Mutating a helical minibinder against an Agaricus bisporus protein

The starting design is an 83-residue minibinder that lays two helices against the hydrophobic surface binding protein of Agaricus bisporus. All structures and binding outcomes here are computed, and none is measured.

Target sequence: MQLKSLVYLGSAFTLVFGATTQDVLNDINTLRSRLNTLDNDLHGFSGGILDALAIHNAATSVQSATDDTTSDVQDVPTPISEADAQSILDAITGIAPIIKDSLTTIVAKKSDFESVPLGGISIARGDLNNLAGSTSNLEDALIASTPADLLDEANAIRNEIDAAFAAAIAAF

Starting design: SFEHMSRGDKRRYIRNFRRRLEREFQKFFAWAFKQYNKIKQAEAEGDEEEAEELAEEVVERAEELKEEKLEELEELAELEAAA

This is the structural model for those sequences.
Amino acid sequence: MQLKSLVYLGSAFTLVFGATTQDVLNDINTLRSRLNTLDNDLHGFSGGILDALAIHNAATSVQSATDDTTSDVQDVPTPISEADAQSILDAITGIAPIIKDSLTTIVAKKSDFESVPLGGISIARGDLNNLAGSTSNLEDALIASTPADLLDEANAIRNEIDAAFAAAIAAF
Amino acid sequence: SFEHMSRGDKRRYIRNFRRRLEREFQKFFAWAFKQYNKIKQAEAEGDEEEAEELAEEVVERAEELKEEKLEELEELAELEAAA
């Protein structure tokens, strides 16, 4: 009796270790929410330590959601169906404008970061570099899982986002 | 004196001066971010008075640090202009 119970628990435990494409879509939705928070914080920023702390918190939160998405993408069994891959690509396409707006806005706010004591630019630059790195990791994982006929569309979005990060990093 | 240093020695002195100021700010920012997390927790618990007191402390200490470092920031700007 005890041996049967242990075997059932082992089998059930094994079945919950994967990730699904729905997990990835849920992660992207979380990422979208956190990107909206960061974008809003950047638009309202005019300097000051409390607002700089809020932006840093929002950037860290975006980075965490990005890394969680990467982890789940890497755990989804491949090949991913055409329908699921298109759904993920559509979700990424939907958040790309928020990413580009945030990167444009942080550049526009550079003088406000300079008004935070001598290290304000250093914090912003660190957050930009960390987000660019985490975004690159997510892009790599998504490309690796993307069916061949969707790669042109996926790479076009990757190139847009990478260009926006490069421009923002160059400004800082 | 700084004016009589070689060009390489001037650049190193300015770099070290700047790095020291940046480390002091980064240390303050780490402390301030811990306070920010406490502010967010107090807000989530509905303790608006504690959140406001913590926020006032962070702002006050940021202004104190800025005032404390004002002379050093002006000195750094002068050194950078002279180099």
């Amino acid at each position: 009796m005890q041996l049967k119970s242990l075997v059932y628990l082992g089998s059930a435990f094994t079945l919950v270790f994967g990730a699904t494409t729905q997990d990835v879509l849920n992660d992207i939705n979380t990422l979208r929410s956190r990107l909206n928070t960061l974008d809003n914080d950047l638009h309202g920023f005019s300097g000051g330590i409390l607002d700089a702390l809020a932006i840093h918190n929002a950037a860290t939160s975006v980075q965490s959601a990005t890394d969680d998405t990467t982890s789940d993408v890497q755990d989804v069994p491949t090949p991913i169906s055409e329908a699921d891959a298109q759904s993920i690509l559509d979700a990424i396409t939907g958040i790309a404008p928020i990413i580009k707006d945030s990167l444009t806005t942080i550049v526009a706010k550079k003088s406000d970061f300079e008004s935070v004591p001598l290290g304000g630019i250093s914090i912003a630059r660190g957050d930009l570099n960390n987000l660019a790195g985490s975004t690159s990791n997510l892009e790599d994982a998504l490309i690796a899982s993307t069916p061949a006929d969707l790669l042109d569309e996926a790479n076009a979005i990757r190139n847009e986002i990478d260009a926006a990060f490069a421009a923002a990093i160059a400004a800082f | 004196s700084f004016e009589h240093m070689s060009r390489g020695d001037k650049r190193r002195y300015i770099r070290n001066f700047r790095r020291r100021l940046e480390r002091e700010f980064q240390k303050f920012f780490a402390w301030a971010f811990k306070q920010y997390n406490k502010i967010k927790q107090a807000e989530a618990e509905g303790d608006e008075e504690e959140a406001e007191e913590l926020a006032e402390e962070v702002v006050e200490r940021a202004e104190e640090l800025k005032e404390e470092k004002l002379e050093e920031l002006e000195e750094l700007a002068e050194l950078e202009a002279a180099a």

The site on the target combines a helical face (I49, L50, L53, A54, H56, N57) with a loop (P117, L118, G119) and the helix that follows it. From binder helix 1, F29 reaches target I49, L53, H56 and I123, while F28, A32, F33 and Y36 line the helical face. Binder L21 and F25 rest on the loop, and binder Q26 hydrogen bonds to target S122. From binder helix 2, A55, V58, V59 and A62 cover target I49 and L50, and binder L73 meets target L118.

Every mutation is made in the binder, on the template, meaning the best design so far. The starting design is the first template.

Mutant 1. F to L at position 29, F to T at position 33 and L to F at position 65 are modeled together, and they appear to impair binding severely. In the template, the rings of F29 and F33 both lie against target L53 and H56, while binder L65 has no stable contact. The mutant cannot be placed reliably. Loss of aromatic surface is a plausible cause, but the three effects cannot be separated.

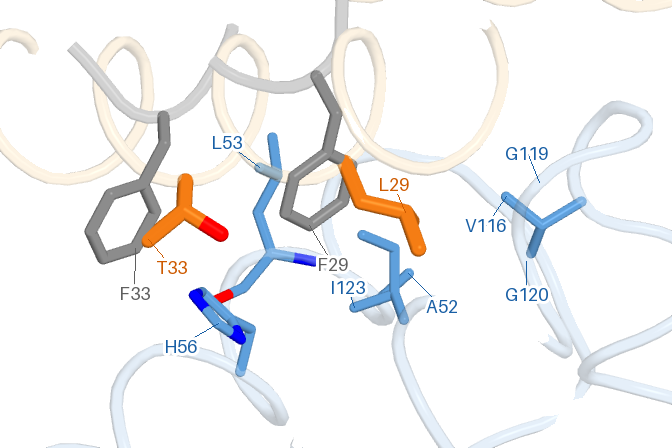
F to L at position 29 and F to T at position 33, overlaid on the template's pose, with old side chains gray, new ones orange and target residues, including L53, H56 and I123, blue. These views use one predicted model apiece and draw its polar contacts as dashes; the description keeps to bonds found in a majority of the models.

Mutant 2. In silico, F to E at position 28 lowers affinity sharply relative to the template. Binder F28 rests on target I49, whereas E28 meets target L118 and the binder shifts. Binder F29 gains target L118, but binder F25 loses target P117 and binder L73 loses target L118. In this setting, the new contacts seem not to repay those given up.

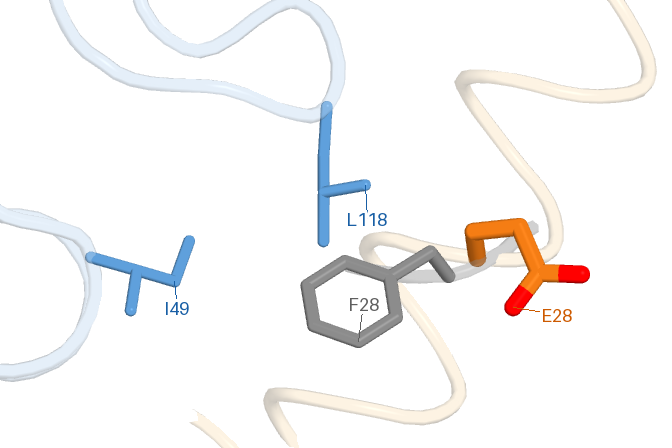
F to E at position 28, with target I49 and L118.

Mutant 3. The model estimates that F to H at position 33, V to Y at position 59 and L to M at position 73 greatly diminish binding. The original residues touch the target's helical face, L50 and L118, respectively. No dependable pose emerges to show new contacts. A more polar ring beside target L53, or crowding at target L50, could contribute.

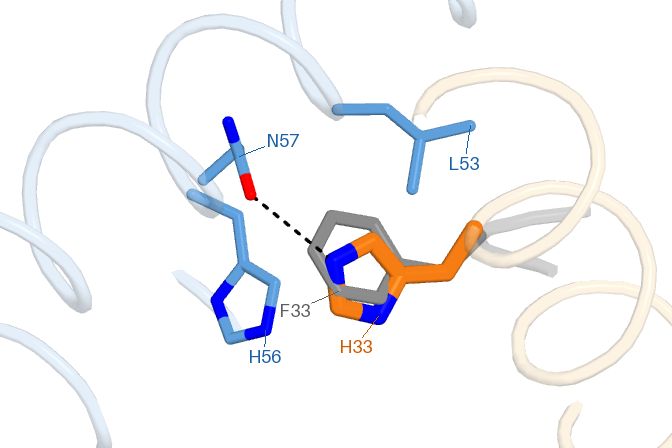
F to H at position 33, with target L53, H56 and N57.

Mutant 4. Following R to F at position 18, F to V at position 29 and L to V at position 73, predicted affinity turns out much lower. Binder R18 only grazes target L118, while binder F29 and L73 make firm contacts. The mutant's placement is uncertain. Valine is probably too short to span target I49 and I123 as binder F29 does, although that mutation is not isolated.

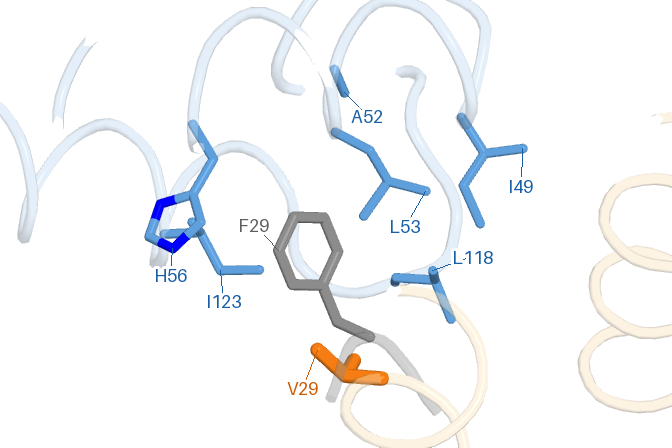
F to V at position 29, with target I49, L53, H56, L118 and I123.

Mutant 5. The case modeled here is F to L at position 29, F to S at position 33 and L to W at position 73, and it appears to weaken binding greatly. Both rings over target L53 and H56 are again removed, and a bulkier residue replaces the leucine beside target L118. No trustworthy pose results. The resemblance to mutant 1 suggests that one or both rings matter.

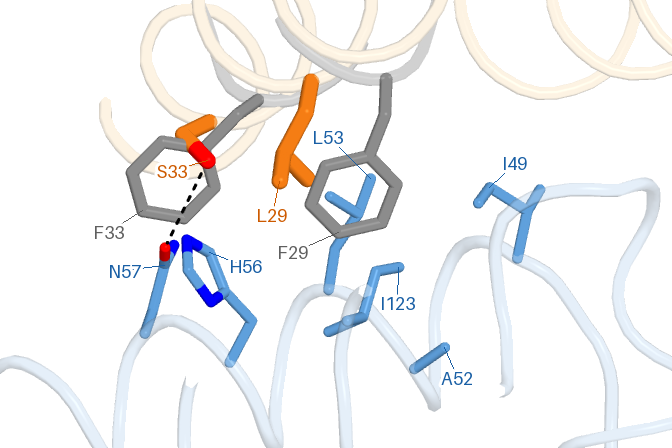
F to L at position 29 and F to S at position 33, with target I49, L53, H56, N57 and I123.

Mutant 6. With F to Y at position 25, F to I at position 28 and L to F at position 73, computed affinity falls far below the template's. Binder F25 and L73 originally lie on the target loop, and binder F28 on target I49. The replacements remain largely hydrophobic, so shape may be the difficulty, but without a reliable pose the contacts offer no explanation.

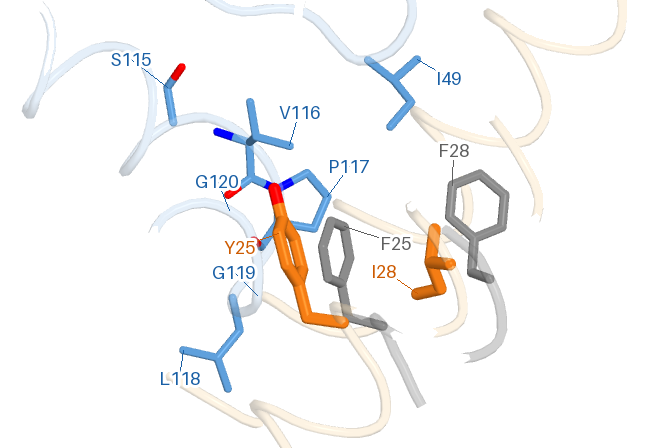
F to Y at position 25 and F to I at position 28, overlaid on the template's pose, with target I49, P117, L118 and G119.

Mutant 7. By the model's estimate, F to T at position 33, Y to F at position 36 and L to E at position 70 reduce binding heavily. Binder F33 and Y36 both cover target L53 and N57, and binder L70 has no lasting target contact. The mutant has no well-defined placement. The lost ring, the lost hydroxyl or a charge that unsettles the binder's fold could each be responsible.

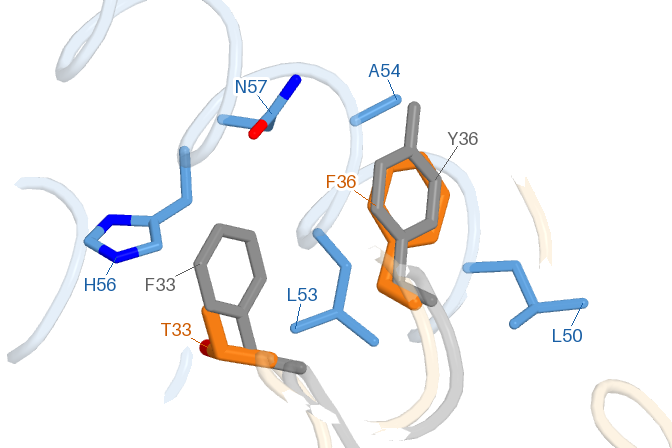
Y to F at position 36 and F to T at position 33, with target L50, L53, A54, H56 and N57.

Mutant 8. After F to N at position 25, N to H at position 37 and L to H at position 65, predicted affinity turns out higher. Binder N25 lies against target L118, where binder F25 covered target P117 and G119. Binder H37 only brushes target N57, as the asparagine did, and binder H65 makes a faint new contact with target P117. Binder F28 loses its hold on target I49. A better fit around the loop is a reasonable inference, though no single mutation can be credited. This mutant becomes the template.

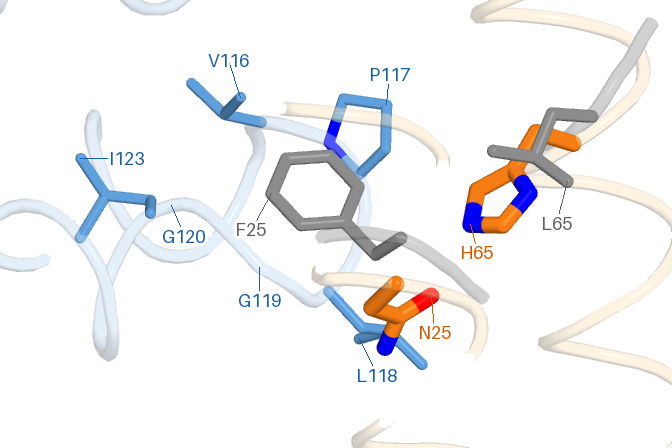
F to N at position 25 and L to H at position 65, with target P117, L118, G119 and I123.

Mutant 9. V to T at position 58 is modeled, and it appears to impair binding. Binder V58 touches target I49 and L50, whereas the threonine keeps only L50. The two side chains are similar in size, so the likely cost is a hydroxyl replacing a methyl group against a nonpolar patch.

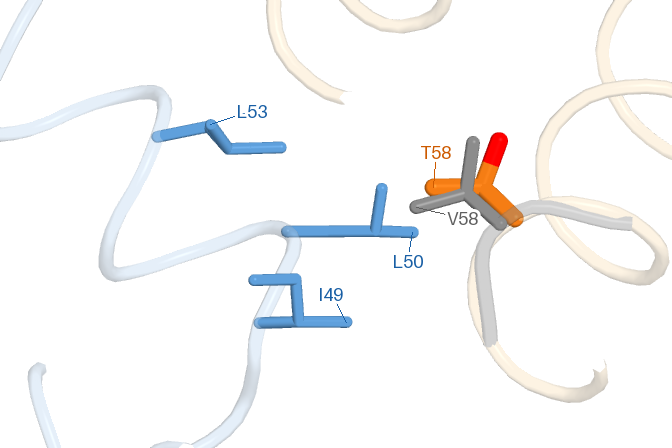
V to T at position 58, with target I49, L50 and L53.

Mutant 10. In silico, F to E at position 28 improves affinity over the template. Here binder F28 only skims target I49 and P117, and E28 settles against target L118, presumably through its methylene groups. Binder F29, A55 and A62 gain contacts with target L118, L50 and P117, respectively, while binder L73 releases L118. The same mutation is strongly disfavored in mutant 2. It may help now because the ring has already lost its grip on target I49, leaving little to sacrifice. This mutant becomes the template.

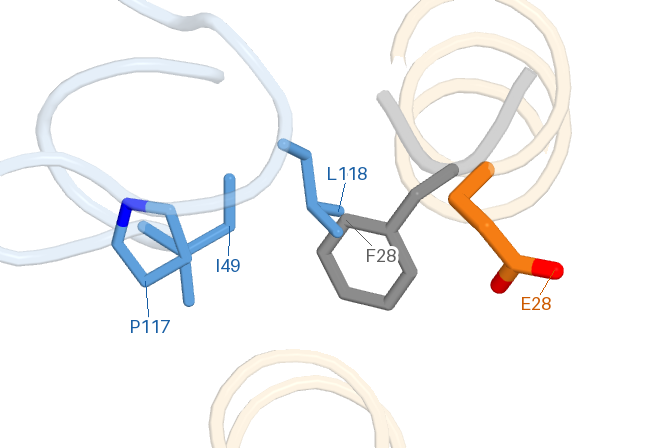
F to E at position 28, with target I49, P117 and L118.

Mutant 11. The model estimates that E to L at position 48 leaves binding essentially unchanged. Neither side chain holds a contact with the target, so the added hydrophobic surface apparently has nothing to cover. The mutation is not carried forward.

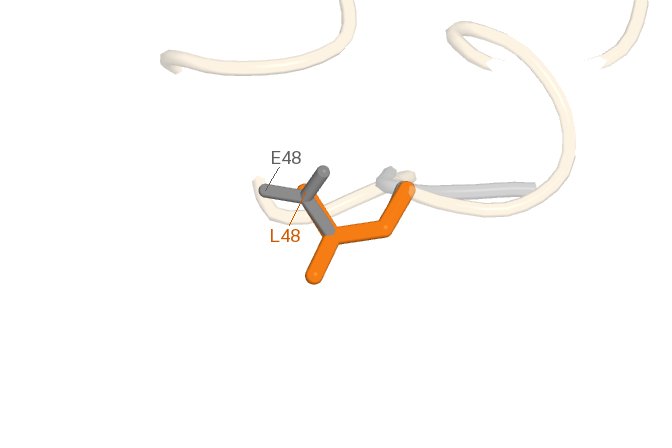
E to L at position 48, with no target residue near enough to draw.

Mutant 12. Following A to V at position 32, computed affinity is much lower. Binder A32 sits directly against target L53, and the valine mutant cannot be placed with confidence. The likely reason is a gap that fits a methyl group but not a branched side chain. Valine's weaker preference for helices may add to the cost.

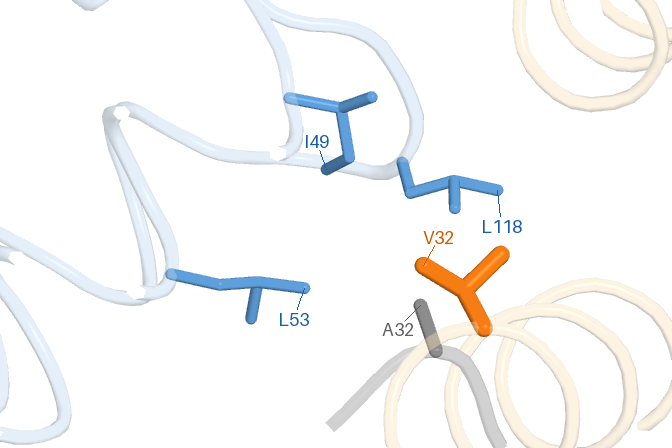
A to V at position 32, with target I49, L53 and L118.

Mutant 13. Modeled together, N to F at position 25, F to L at position 33 and A to D at position 62 appear to impair binding severely. Binder F25 keeps the asparagine's contacts with target L118 and G119, but binder L33 no longer reaches target N57. Binder D62 puts a charge against target I49 and P117 and loses target L118, as do binder F29 and H65. Poorer coverage of both the loop and the helical face may explain the result.

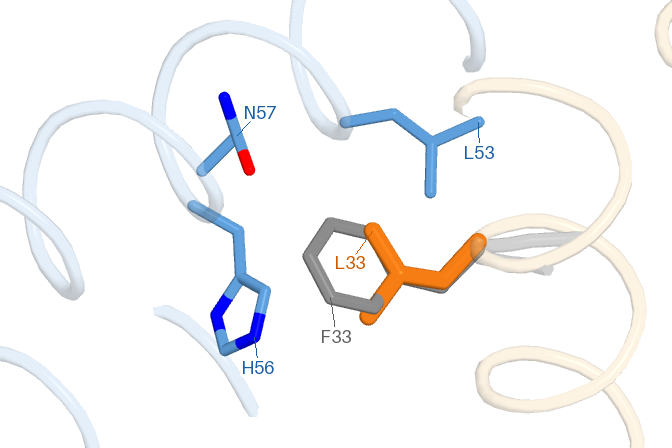
F to L at position 33, with target L53, H56 and N57.

Mutant 14. With N to R at position 16, affinity in silico is on par with the template's. The position makes no persistent target contact before or after, so the new positive charge seems to find no partner. The template keeps N16.

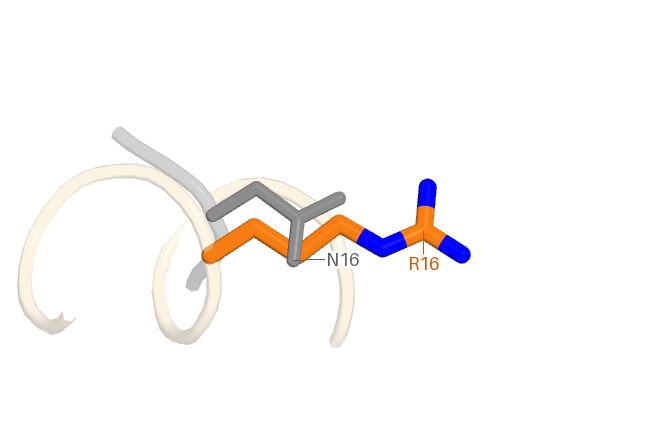
N to R at position 16, with no target residue within drawing range.

Mutant 15. The model estimates that F to Y at position 29, A to Y at position 32 and A to I at position 55 greatly diminish binding. In the template, F29 is surrounded by mostly nonpolar target residues, and A32 and A55 abut target L53 and L50, respectively. All three replacements add bulk, and no credible pose is found. Crowding is a likely cause, in keeping with mutant 12.

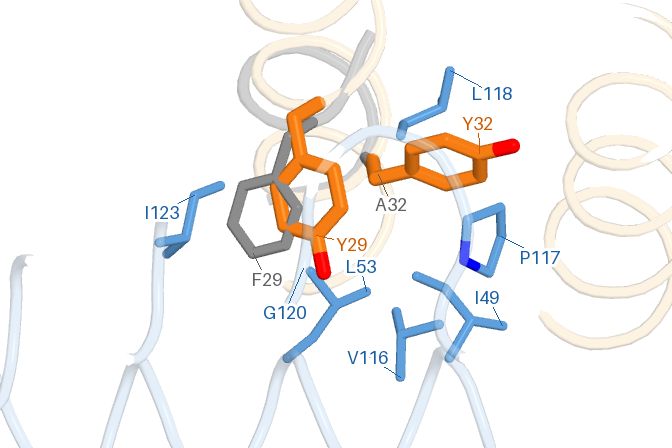
F to Y at position 29 and A to Y at position 32, with target I49, L53, L118 and I123.

Mutant 16. After F to Y at position 29, Y to K at position 36 and I to V at position 39, predicted affinity turns out far lower. Binder Y36 originally covers target L53, A54 and N57, while binder I39 lightly touches target L50. The mutant's pose is unresolved. A buried hydroxyl at position 29 and the loss of the ring at position 36 are both plausible costs.

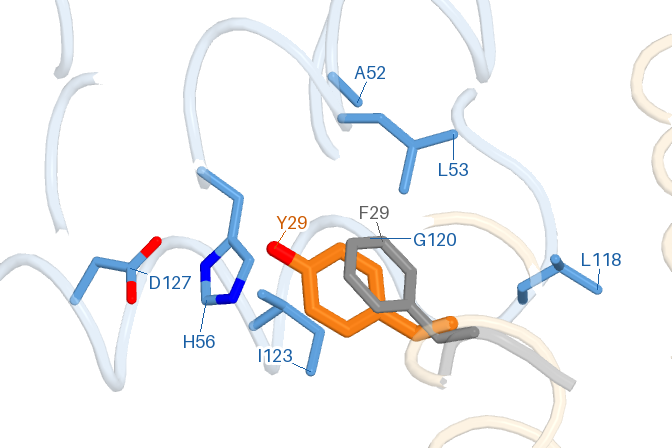
F to Y at position 29, overlaid on the template's pose, with target L53, H56, L118, I123 and D127.

Mutant 17. F to L at position 29 is modeled alone, and it appears to weaken binding drastically. Phenylalanine contacts target I49, L53, H56, L118 and I123, whereas leucine retains only I123. Binder E28, A32 and A55 also lose target L118, L53 and L50, respectively. A new hydrogen bond from binder N25 to the backbone of target L118 does not compensate. The ring therefore seems to seat its neighbors as well as itself.

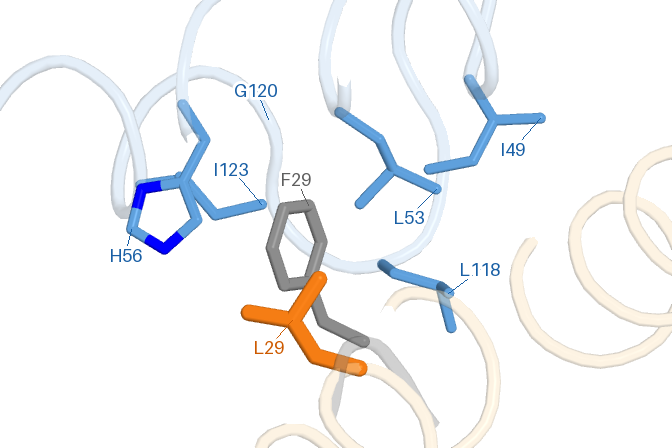
F to L at position 29, with target I49, L53, H56, L118 and I123.

Mutant 18. With R to K at position 7, R to E at position 11 and F to Y at position 33, computed affinity roughly matches the template's. Binder positions 7 and 11 form no stable target contacts in either design. Binder Y33 preserves the contacts with target L53, H56 and N57 and adds a hydrogen bond to N57, which may merely replace bonds to water. These mutations are not carried forward.

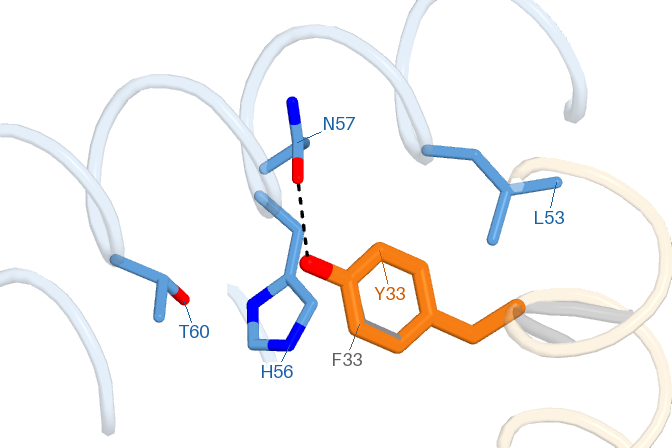
F to Y at position 33, with target L53, H56, N57 and T60.

The best design overall is mutant 10, which has a confidently modeled interface and is predicted to bind far better than the starting design. It carries F to N at position 25, F to E at position 28, N to H at position 37 and L to H at position 65.

Final design: SFEHMSRGDKRRYIRNFRRRLERENQKEFAWAFKQYHKIKQAEAEGDEEEAEELAEEVVERAEEHKEEKLEELEELAELEAAA

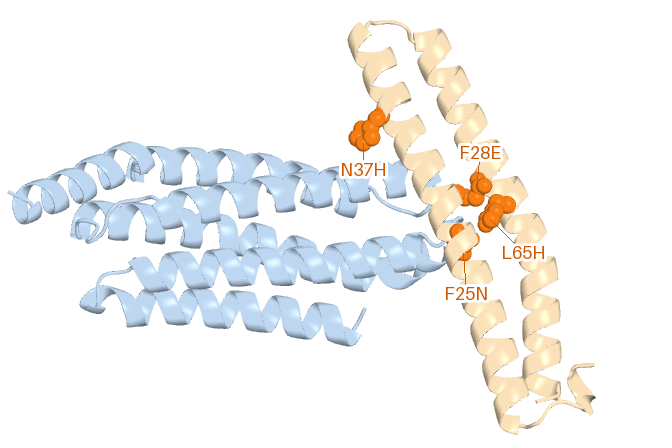
The whole final complex, with the target pale blue, the binder pale orange and the side chains that differ from the start as orange spheres.

For this target, the predictions favor phenylalanine at binder position 29, bridging the target's helical face, L118 and I123. Beside it they favor a small alanine at position 32 and an aromatic ring, F or Y, at position 33 over target L53, H56 and N57. Binder Y36 extends that cover, although it is never changed alone. On binder helix 2, compact nonpolar residues at positions 55, 58, 59 and 62 cover target I49 and L50, with the most direct evidence for V58.

Around the target loop, the predictions accept polar side chains: binder N25, E28 and H65 gather around target L118, and binder K66 lies against target P117. Binder E28 is favored only once the mutations at positions 25, 37 and 65 are in place. The predictions argue against replacing binder F29, enlarging binder A32 or putting polar groups on helix 2 where it meets target I49, and they show no gain from the mutations tried alone outside the interface.